The target was a protease inhibitor I42 family protein from Candidatus Methanarcanum hacksteinii, with the sequence: MEDRVKLAVGETKEIILDSNPTTGYSWSIIRSDGLEVIEEFISDDTNGPVCGAGGKQHYRLSAKCPGGYEFMATYHKSWENDAIETFSLKIDVE

The starting binder was an antibody Fv: VH: QVQLQESGPGLVEPSGTLSLTCAVSGGSSRHFNDVTWVRQTPGTGLEWIGEIFYSGSANYNPSLKSRVTISVDKSKNQFSLKLSSVIAADTAAYYCARPGNHSNHLAYWGQGTLVTVSS VL: DIQMTQSPSSLSASVGDRVSITCRASQNIILALNWYQQKPGKAPKLLINAASNLQSGVPSRVSGSGSGTDFTLTISSLQSEDFATYYCQQLLGPPYTFGQGTKVEIK

Computed backbone of the complex, before any changes:
Amino acid sequence: MEDRVKLAVGETKEIILDSNPTTGYSWSIIRSDGLEVIEEFISDDTNGPVCGAGGKQHYRLSAKCPGGYEFMATYHKSWENDAIETFSLKIDVE
Amino acid sequence: QVQLQESGPGLVEPSGTLSLTCAVSGGSSRHFNDVTWVRQTPGTGLEWIGEIFYSGSANYNPSLKSRVTISVDKSKNQFSLKLSSVIAADTAAYYCARPGNHSNHLAYWGQGTLVTVSS
Amino acid sequence: DIQMTQSPSSLSASVGDRVSITCRASQNIILALNWYQQKPGKAPKLLINAASNLQSGVPSRVSGSGSGTDFTLTISSLQSEDFATYYCQQLLGPPYTFGQGTKVEIK
Repeated sequence: MEDRVKLAVGETKEIILDSNPTTGYSWSIIRSDGLEVIEEFISDDTNGPVCGAGGKQHYRLSAKCPGGYEFMATYHKSWENDAIETFSLKIDVE
Repeated sequence: QVQLQESGPGLVEPSGTLSLTCAVSGGSSRHFNDVTWVRQTPGTGLEWIGEIFYSGSANYNPSLKSRVTISVDKSKNQFSLKLSSVIAADTAAYYCARPGNHSNHLAYWGQGTLVTVSS
Repeated sequence: DIQMTQSPSSLSASVGDRVSITCRASQNIILALNWYQQKPGKAPKLLINAASNLQSGVPSRVSGSGSGTDFTLTISSLQSEDFATYYCQQLLGPPYTFGQGTKVEIK
């Protein structure tokens, strides 16, 4: 898995992270300066009576200008700052 | 295999400009090429100076930002550090380093070059 | 700026000893911590990223642990090649500050 990517201006990079918000944990962005970010959580439980079902946190990243960017997110309880996972990506846009 | 080599004058007069070059060779052309500058003194230890993405975008340590410029010459695959208005406290070993392909950590380091600020 | 404080500043140990070095961050850095080894006249060598991920080629006697503000580098059975200075570095955000170092010396 790469933690670095080259993109063209306007090109999109998709990040997909495991998430289970029913446990109180969720992904939060802590750095994205200059990036355009579209975020969406997609549940695994679409129509079933399934307790504790997880899903996927999606981030679609792009930039309108050439330059260097960093994306960082943490997986933590929404009422606490104690993260148990991090994700980071350096992006060079040309 | 990625190799980094620092070069530049080892002696700089006070108030002058420290100017170093990092030549980067080897590695995959498919990977992100960014460079970080770090310096080291016995008194202050390791200090992050800044980083530059191959596109030319740079981030600097706020403590040095007013005096430091990092740049890239893409045609030579070379990175430069300039530090203006130098003082004795800028005497240090200067390293360039590059992150590994699978992380944001500095896996590849040059040998370092000592720069002395003295008249 | 995030300050990184290492402890102890130096220690003396014998081959076969278990040694531990701690690094404390002035604020929560989650898991964004690297450990480096540096021998005299050489550049630092990366040992561990993300608090606990061992780099390729680093012997399994070296390990890292911790999260948040308190981190530990452990060498379970010290070998002659482990006598060096060790540094931590936070990677949460610039400036990416280092600890002041811990020198591990032969007893």

Residues are numbered sequentially along each chain, with H: and L: marking the binder's heavy and light chains and no prefix marking the target. The site lay mostly on strands. The heavy chain covered a charged patch around R4, K90 and D92, while the light chain reached R31, E70, T74 and the loop bearing N81 and A83. All structures were computed, and every binding outcome is a prediction from a modelled interface rather than a measurement.

## Step 1: H:S57N

The first swap concerned H:S57, which rested against G67 from CDR-H2. Asparagine left predicted binding about the same and was not kept. It added hydrogen bonds to D92 and the G67 backbone, but the H:Y54 backbone lost its bond to D92, so gains and losses may have cancelled.

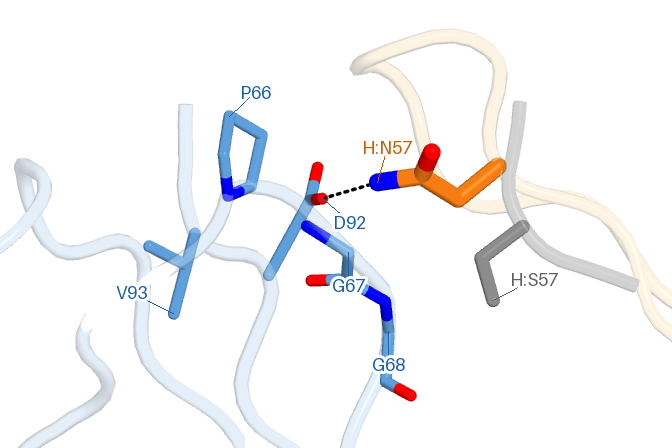
H:S57N near G67 and D92, with the old side chain in gray, the new one in orange and target residues in blue. These views use one predicted model apiece and draw its polar contacts as dashes; the description keeps to bonds found in a majority of the models.

## Step 2: H:S103A

Alanine replaced H:S103 in CDR-H3, whose backbone hydrogen-bonded to D3 and R4. The predicted effect on binding was neutral, and serine stayed. The variant could not be placed reliably, though contacts made through the backbone may have had little need of the hydroxyl.

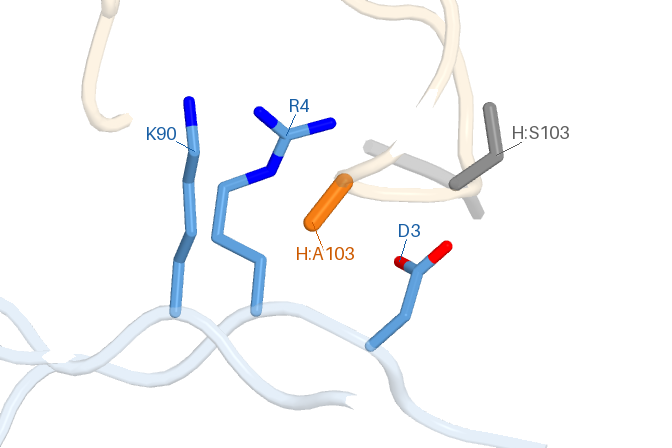
H:S103A beside target residues D3, R4 and K90.

## Step 3: H:N104T

The neighbouring H:N104, changed here to threonine, had hydrogen-bonded to R4 and S88, touched K90 and bonded to D3 through its backbone. The modelled interface was plausibly less stable, and the swap was dropped. No dependable structure emerged, but a shorter, branched side chain might have failed to span R4 and S88.

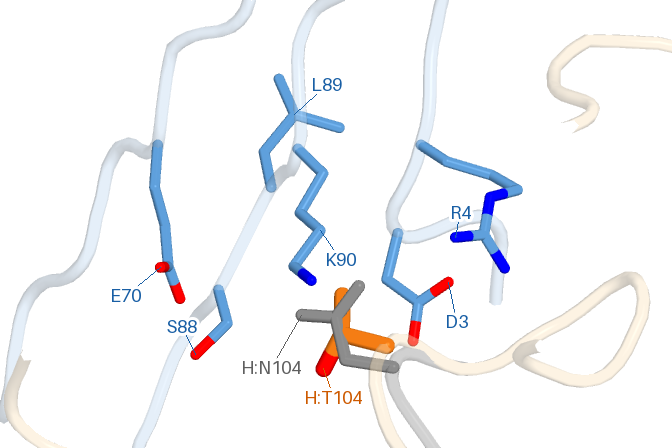
H:N104T among target residues D3, R4, S88 and K90.

## Step 4: H:Y54K

Lysine was tried at H:Y54 in CDR-H2, whose backbone bonded to D92. The variant lost predicted affinity and was set aside. Its contacts were uncertain, although a positive charge near the target's K6 may have been unwelcome.

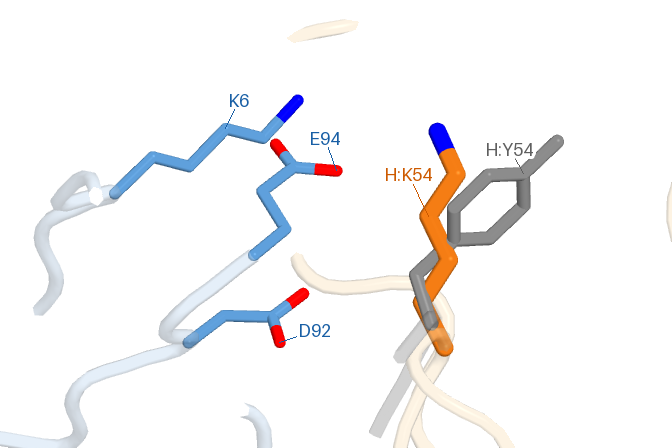
H:Y54K near target residues K6, D92 and E94.

## Step 5: H:Y54V, H:S103T and L:I30Y

This step combined H:Y54V, H:S103T and, in CDR-L1, L:I30Y. The old heavy-chain residues had made backbone bonds to D92 and to D3 and R4, respectively, while L:I30 lay against T74, A83 and T86. Together the swaps helped predicted binding greatly, and the variant became the working design.

L:Y30 contacted the target's I30, T74 and A83, while H:V54 and H:T103 kept backbone bonds to D92 and R4, respectively. Nearby, H:H102 gained a hydrogen bond to D3 and the H:N104 backbone gained one to E2. Broader aromatic packing and a resettled CDR-H3 could both have contributed, but no swap was isolated.

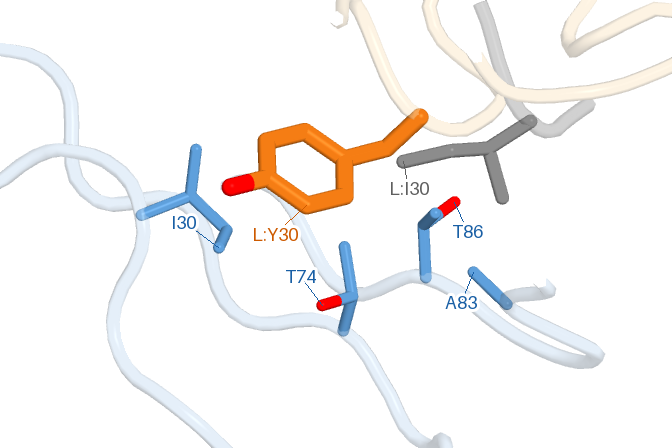
L:I30Y against target residues I30, T74, A83 and T86.

## Step 6: L:Y30I and L:L91R

L:Y30, lying on I30, T74 and A83, reverted to isoleucine, while arginine replaced L:L91, which grazed M72 from CDR-L3. The predicted effect was strongly detrimental, and neither swap was kept. The complex could not be modelled with confidence. Lost aromatic packing, a charge confined beside M72, or both might have been responsible.

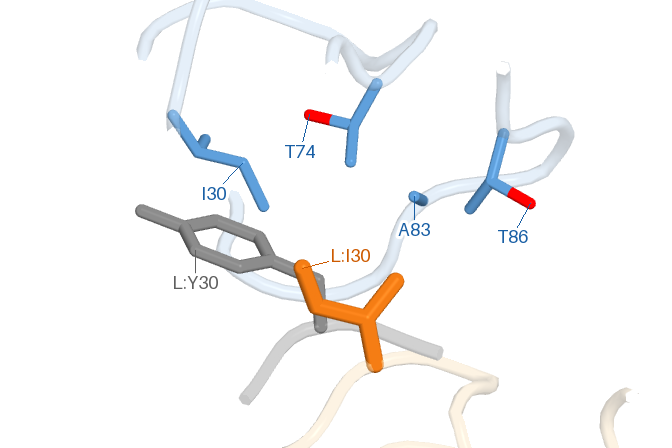
L:Y30I against target residues I30, T74, A83 and T86.

## Step 7: H:D34A and H:N101H

Alanine replaced H:D34, which formed salt bridges from CDR-H1 to R4 and K90, and histidine replaced H:N101, which only brushed R4 from CDR-H3. The modelled interface was plausibly far less stable, so the working design stood. New contacts could not be assigned. Removing the acid between two basic residues seemed the likelier cause, though the swaps were not separated.

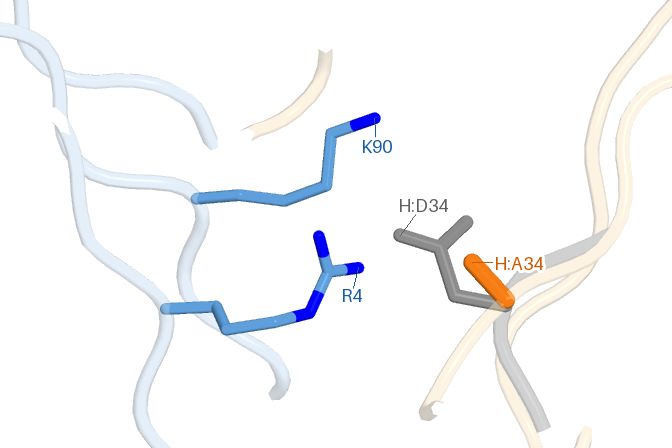
H:D34A near R4 and K90, with the variant laid onto the earlier design's pose.

## Step 8: H:F32I and H:S57N

Isoleucine replaced H:F32 in CDR-H1, which by then had no consistent target contact, and asparagine again replaced H:S57 beside G67. The variant gained predicted affinity, and both swaps were carried forward.

H:N57 hydrogen-bonded to D92 and the backbones of G67 and V93, and L:L92 gained contact with the target's I30. H:I32 found no steady partner. The asparagine's bonds offered an explanation, but that swap alone had been neutral in step 1, so H:F32I or the changed background may also have mattered.

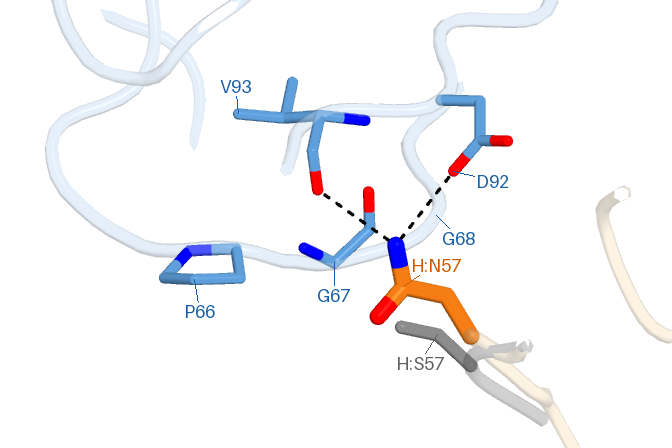
H:S57N among target residues G67, D92 and V93.

## Step 9: H:N57Q

The next swap lengthened H:N57, now bonded to G67, D92 and V93, to glutamine. It hurt predicted binding severely and was discarded. No reliable pose was obtained. Since glutamine carries the same amide one carbon farther out, the result suggested that reach mattered here as well as chemistry.

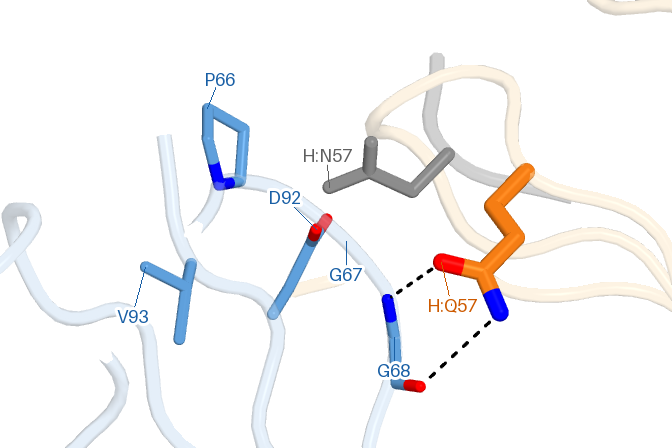
H:N57Q among target residues G67, D92 and V93.

## Step 10: L:P94E

Glutamate replaced L:P94, which lay against R31 from CDR-L3. The predicted effect on binding was favorable, and the swap joined the working design. L:E94 formed a salt bridge with R31, so the gain probably came from giving a nearby positive charge a complementary partner.

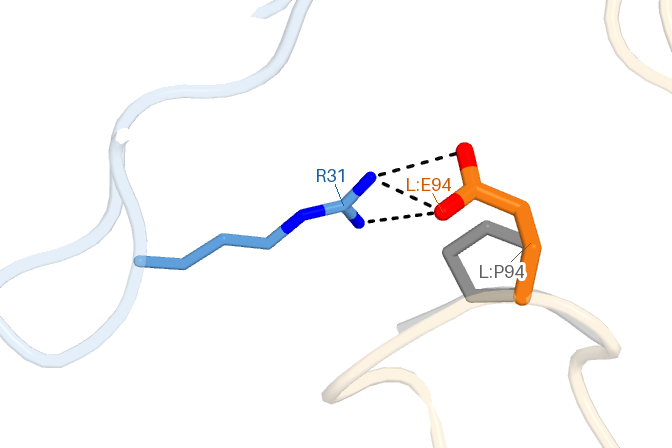
L:P94E beside the target's R31.

## Step 11: L:L91F

L:L91, in marginal contact with E70 and M72, became phenylalanine. The modelled interface was plausibly less stable, and leucine was retained. The ring settled against M72, but CDR-H3 lost hydrogen bonds to E2, D3 and R4. Extra bulk may have improved local packing at the expense of the heavy chain's fit.

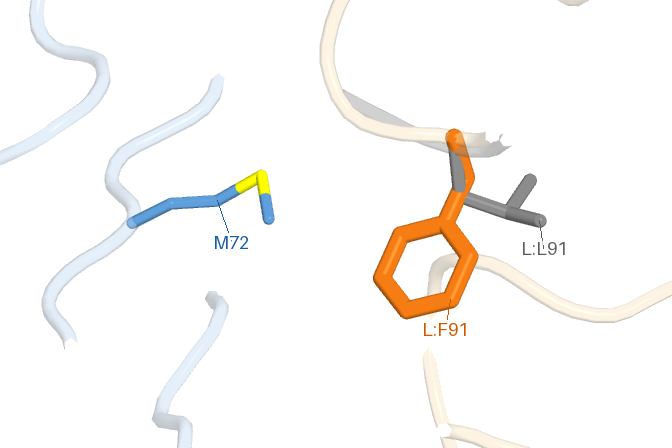
L:L91F beside the target's M72.

## Step 12: L:G93S

Serine replaced L:G93, a CDR-L3 residue that scarcely reached R31. The variant lost much of its predicted affinity and was dropped. Serine made the same faint contact, while H:S55 lost a hydrogen bond to the target's E94, H:H105 lost its backbone bond to E2, and L:N28 parted from N81. Glycine may have permitted a loop shape on which these distant contacts depended.

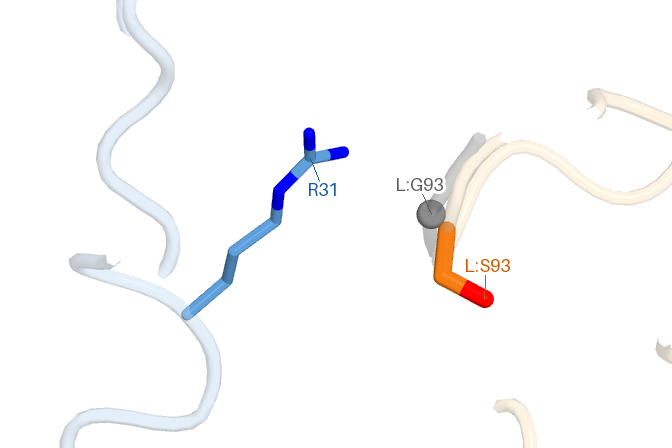
L:G93S beside the target's R31.

## Step 13: H:F53Y and H:N57L

This step paired H:F53Y with H:N57L in CDR-H2. The phenylalanine had nestled against G68, K90, I91 and D92, and the asparagine had bonded to G67, D92 and V93. The pair hurt predicted binding severely and was not kept. The resulting geometry was uncertain. Leucine could not supply the amide's hydrogen bonds, and the added hydroxyl might have crowded the ring's site, so either could have contributed.

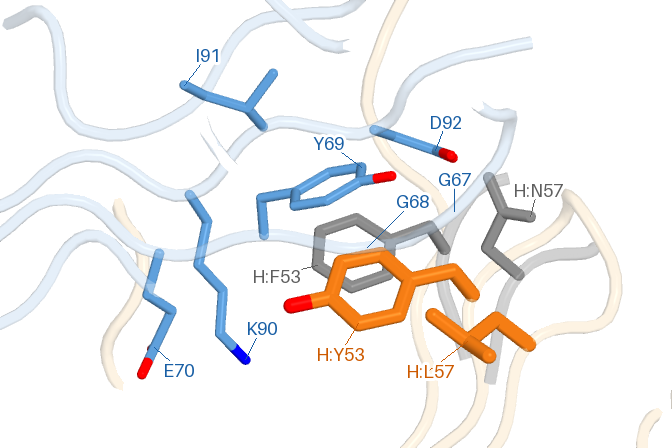
H:F53Y and H:N57L near target residues G67, G68, K90 and D92.

## Step 14: H:S55N, H:N101L and L:Y30S

These three swaps altered H:S55, which hydrogen-bonded from CDR-H2 to D92 and E94, H:N101, which skimmed R4, and L:Y30, which covered I30, T74 and A83. Their predicted effect was strongly detrimental, and all were discarded. Without a trustworthy pose, disturbed CDR-H2 bonds and lost aromatic packing remained possibilities that could not be told apart from an effect of the leucine.

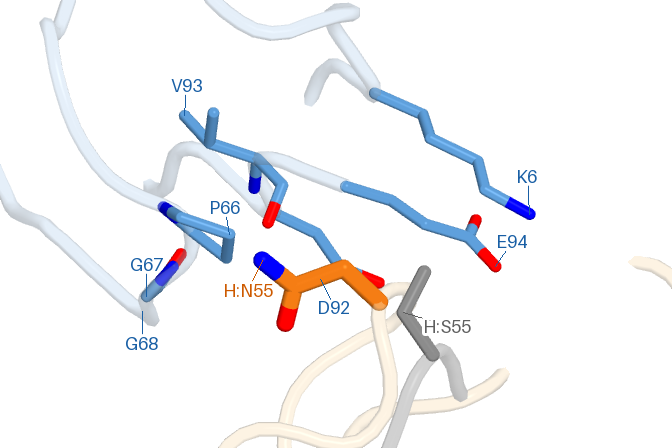
H:S55N near the target's D92 and E94, with the variant laid onto the earlier design's pose.

## Step 15: H:F53K

H:F53, seated against G68, K90, I91 and D92, was changed on its own to lysine. The modelled interface was plausibly far less stable, and phenylalanine stayed. The new contacts were unresolved, but lysine presumably gave up a flat packing surface and brought a like charge toward K90.

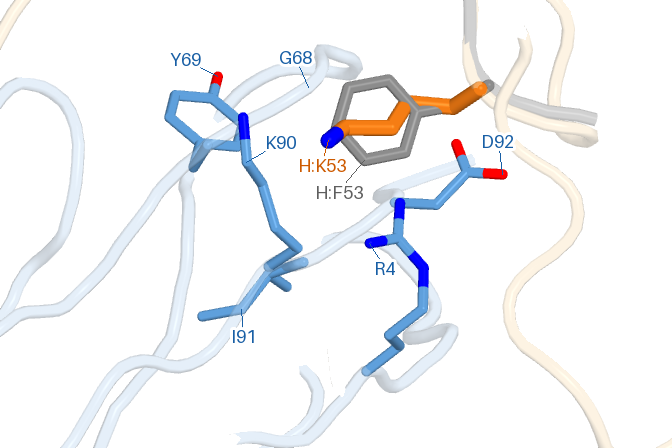
H:F53K among target residues G68, K90, I91 and D92.

## Step 16: H:P99D

Aspartate replaced H:P99, which leaned on R4 from CDR-H3. The variant lost a great deal of predicted affinity and was not adopted. H:D99 formed salt bridges with R4 and K90, yet hydrogen bonds along the loop were rearranged, with H:T103 losing R4 and H:N104 losing E2 as both found other partners. Proline's restraint on the loop may have been worth more than another acid for residues that already had acidic neighbours.

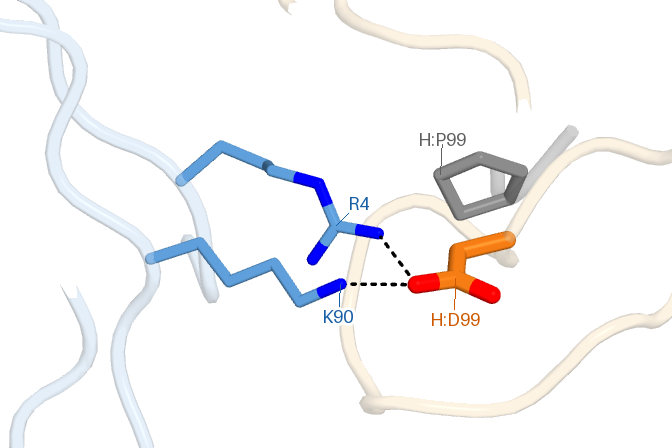
H:P99D beside target residues R4 and K90.

## The resulting design

The best design was the one reached in step 10, carrying H:F32I, H:Y54V, H:S57N, H:S103T, L:I30Y and L:P94E. It was predicted to bind far better than the start, with a confidently modelled interface.

Its sequence was: VH: QVQLQESGPGLVEPSGTLSLTCAVSGGSSRHINDVTWVRQTPGTGLEWIGEIFVSGNANYNPSLKSRVTISVDKSKNQFSLKLSSVIAADTAAYYCARPGNHTNHLAYWGQGTLVTVSS VL: DIQMTQSPSSLSASVGDRVSITCRASQNIYLALNWYQQKPGKAPKLLINAASNLQSGVPSRVSGSGSGTDFTLTISSLQSEDFATYYCQQLLGEPYTFGQGTKVEIK

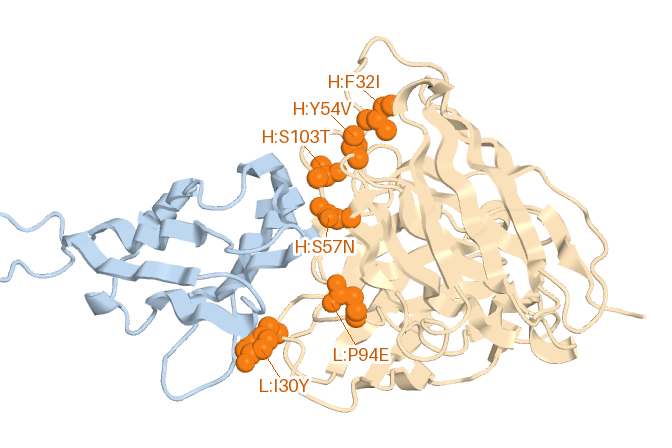
The whole final complex, with the target in pale blue, the binder in pale orange and side chains that differ from the start as orange spheres.

The predictions favored an acidic partner for each of the site's main basic residues: H:D34 for R4, H:E51 for K90 and L:E94 for R31. Around D92 they favored phenylalanine at H:53 and short polar side chains at H:55 and H:57, with asparagine preferred to glutamine at the latter. Asparagine also suited H:104, between R4 and S88. An aromatic residue at L:30 appeared to suit the patch formed by the target's I30, T74 and A83, although this position, like H:34 and H:55, was only varied alongside others.

The predictions disfavored lysine at H:53 or H:54, larger side chains at L:91, and the replacements tried for L:G93 and H:P99, which probably shaped their loops. Against this target, they favored adding a local contact only when the hydrogen bonds between CDR-H3 and the strand from E2 to R4 were largely preserved.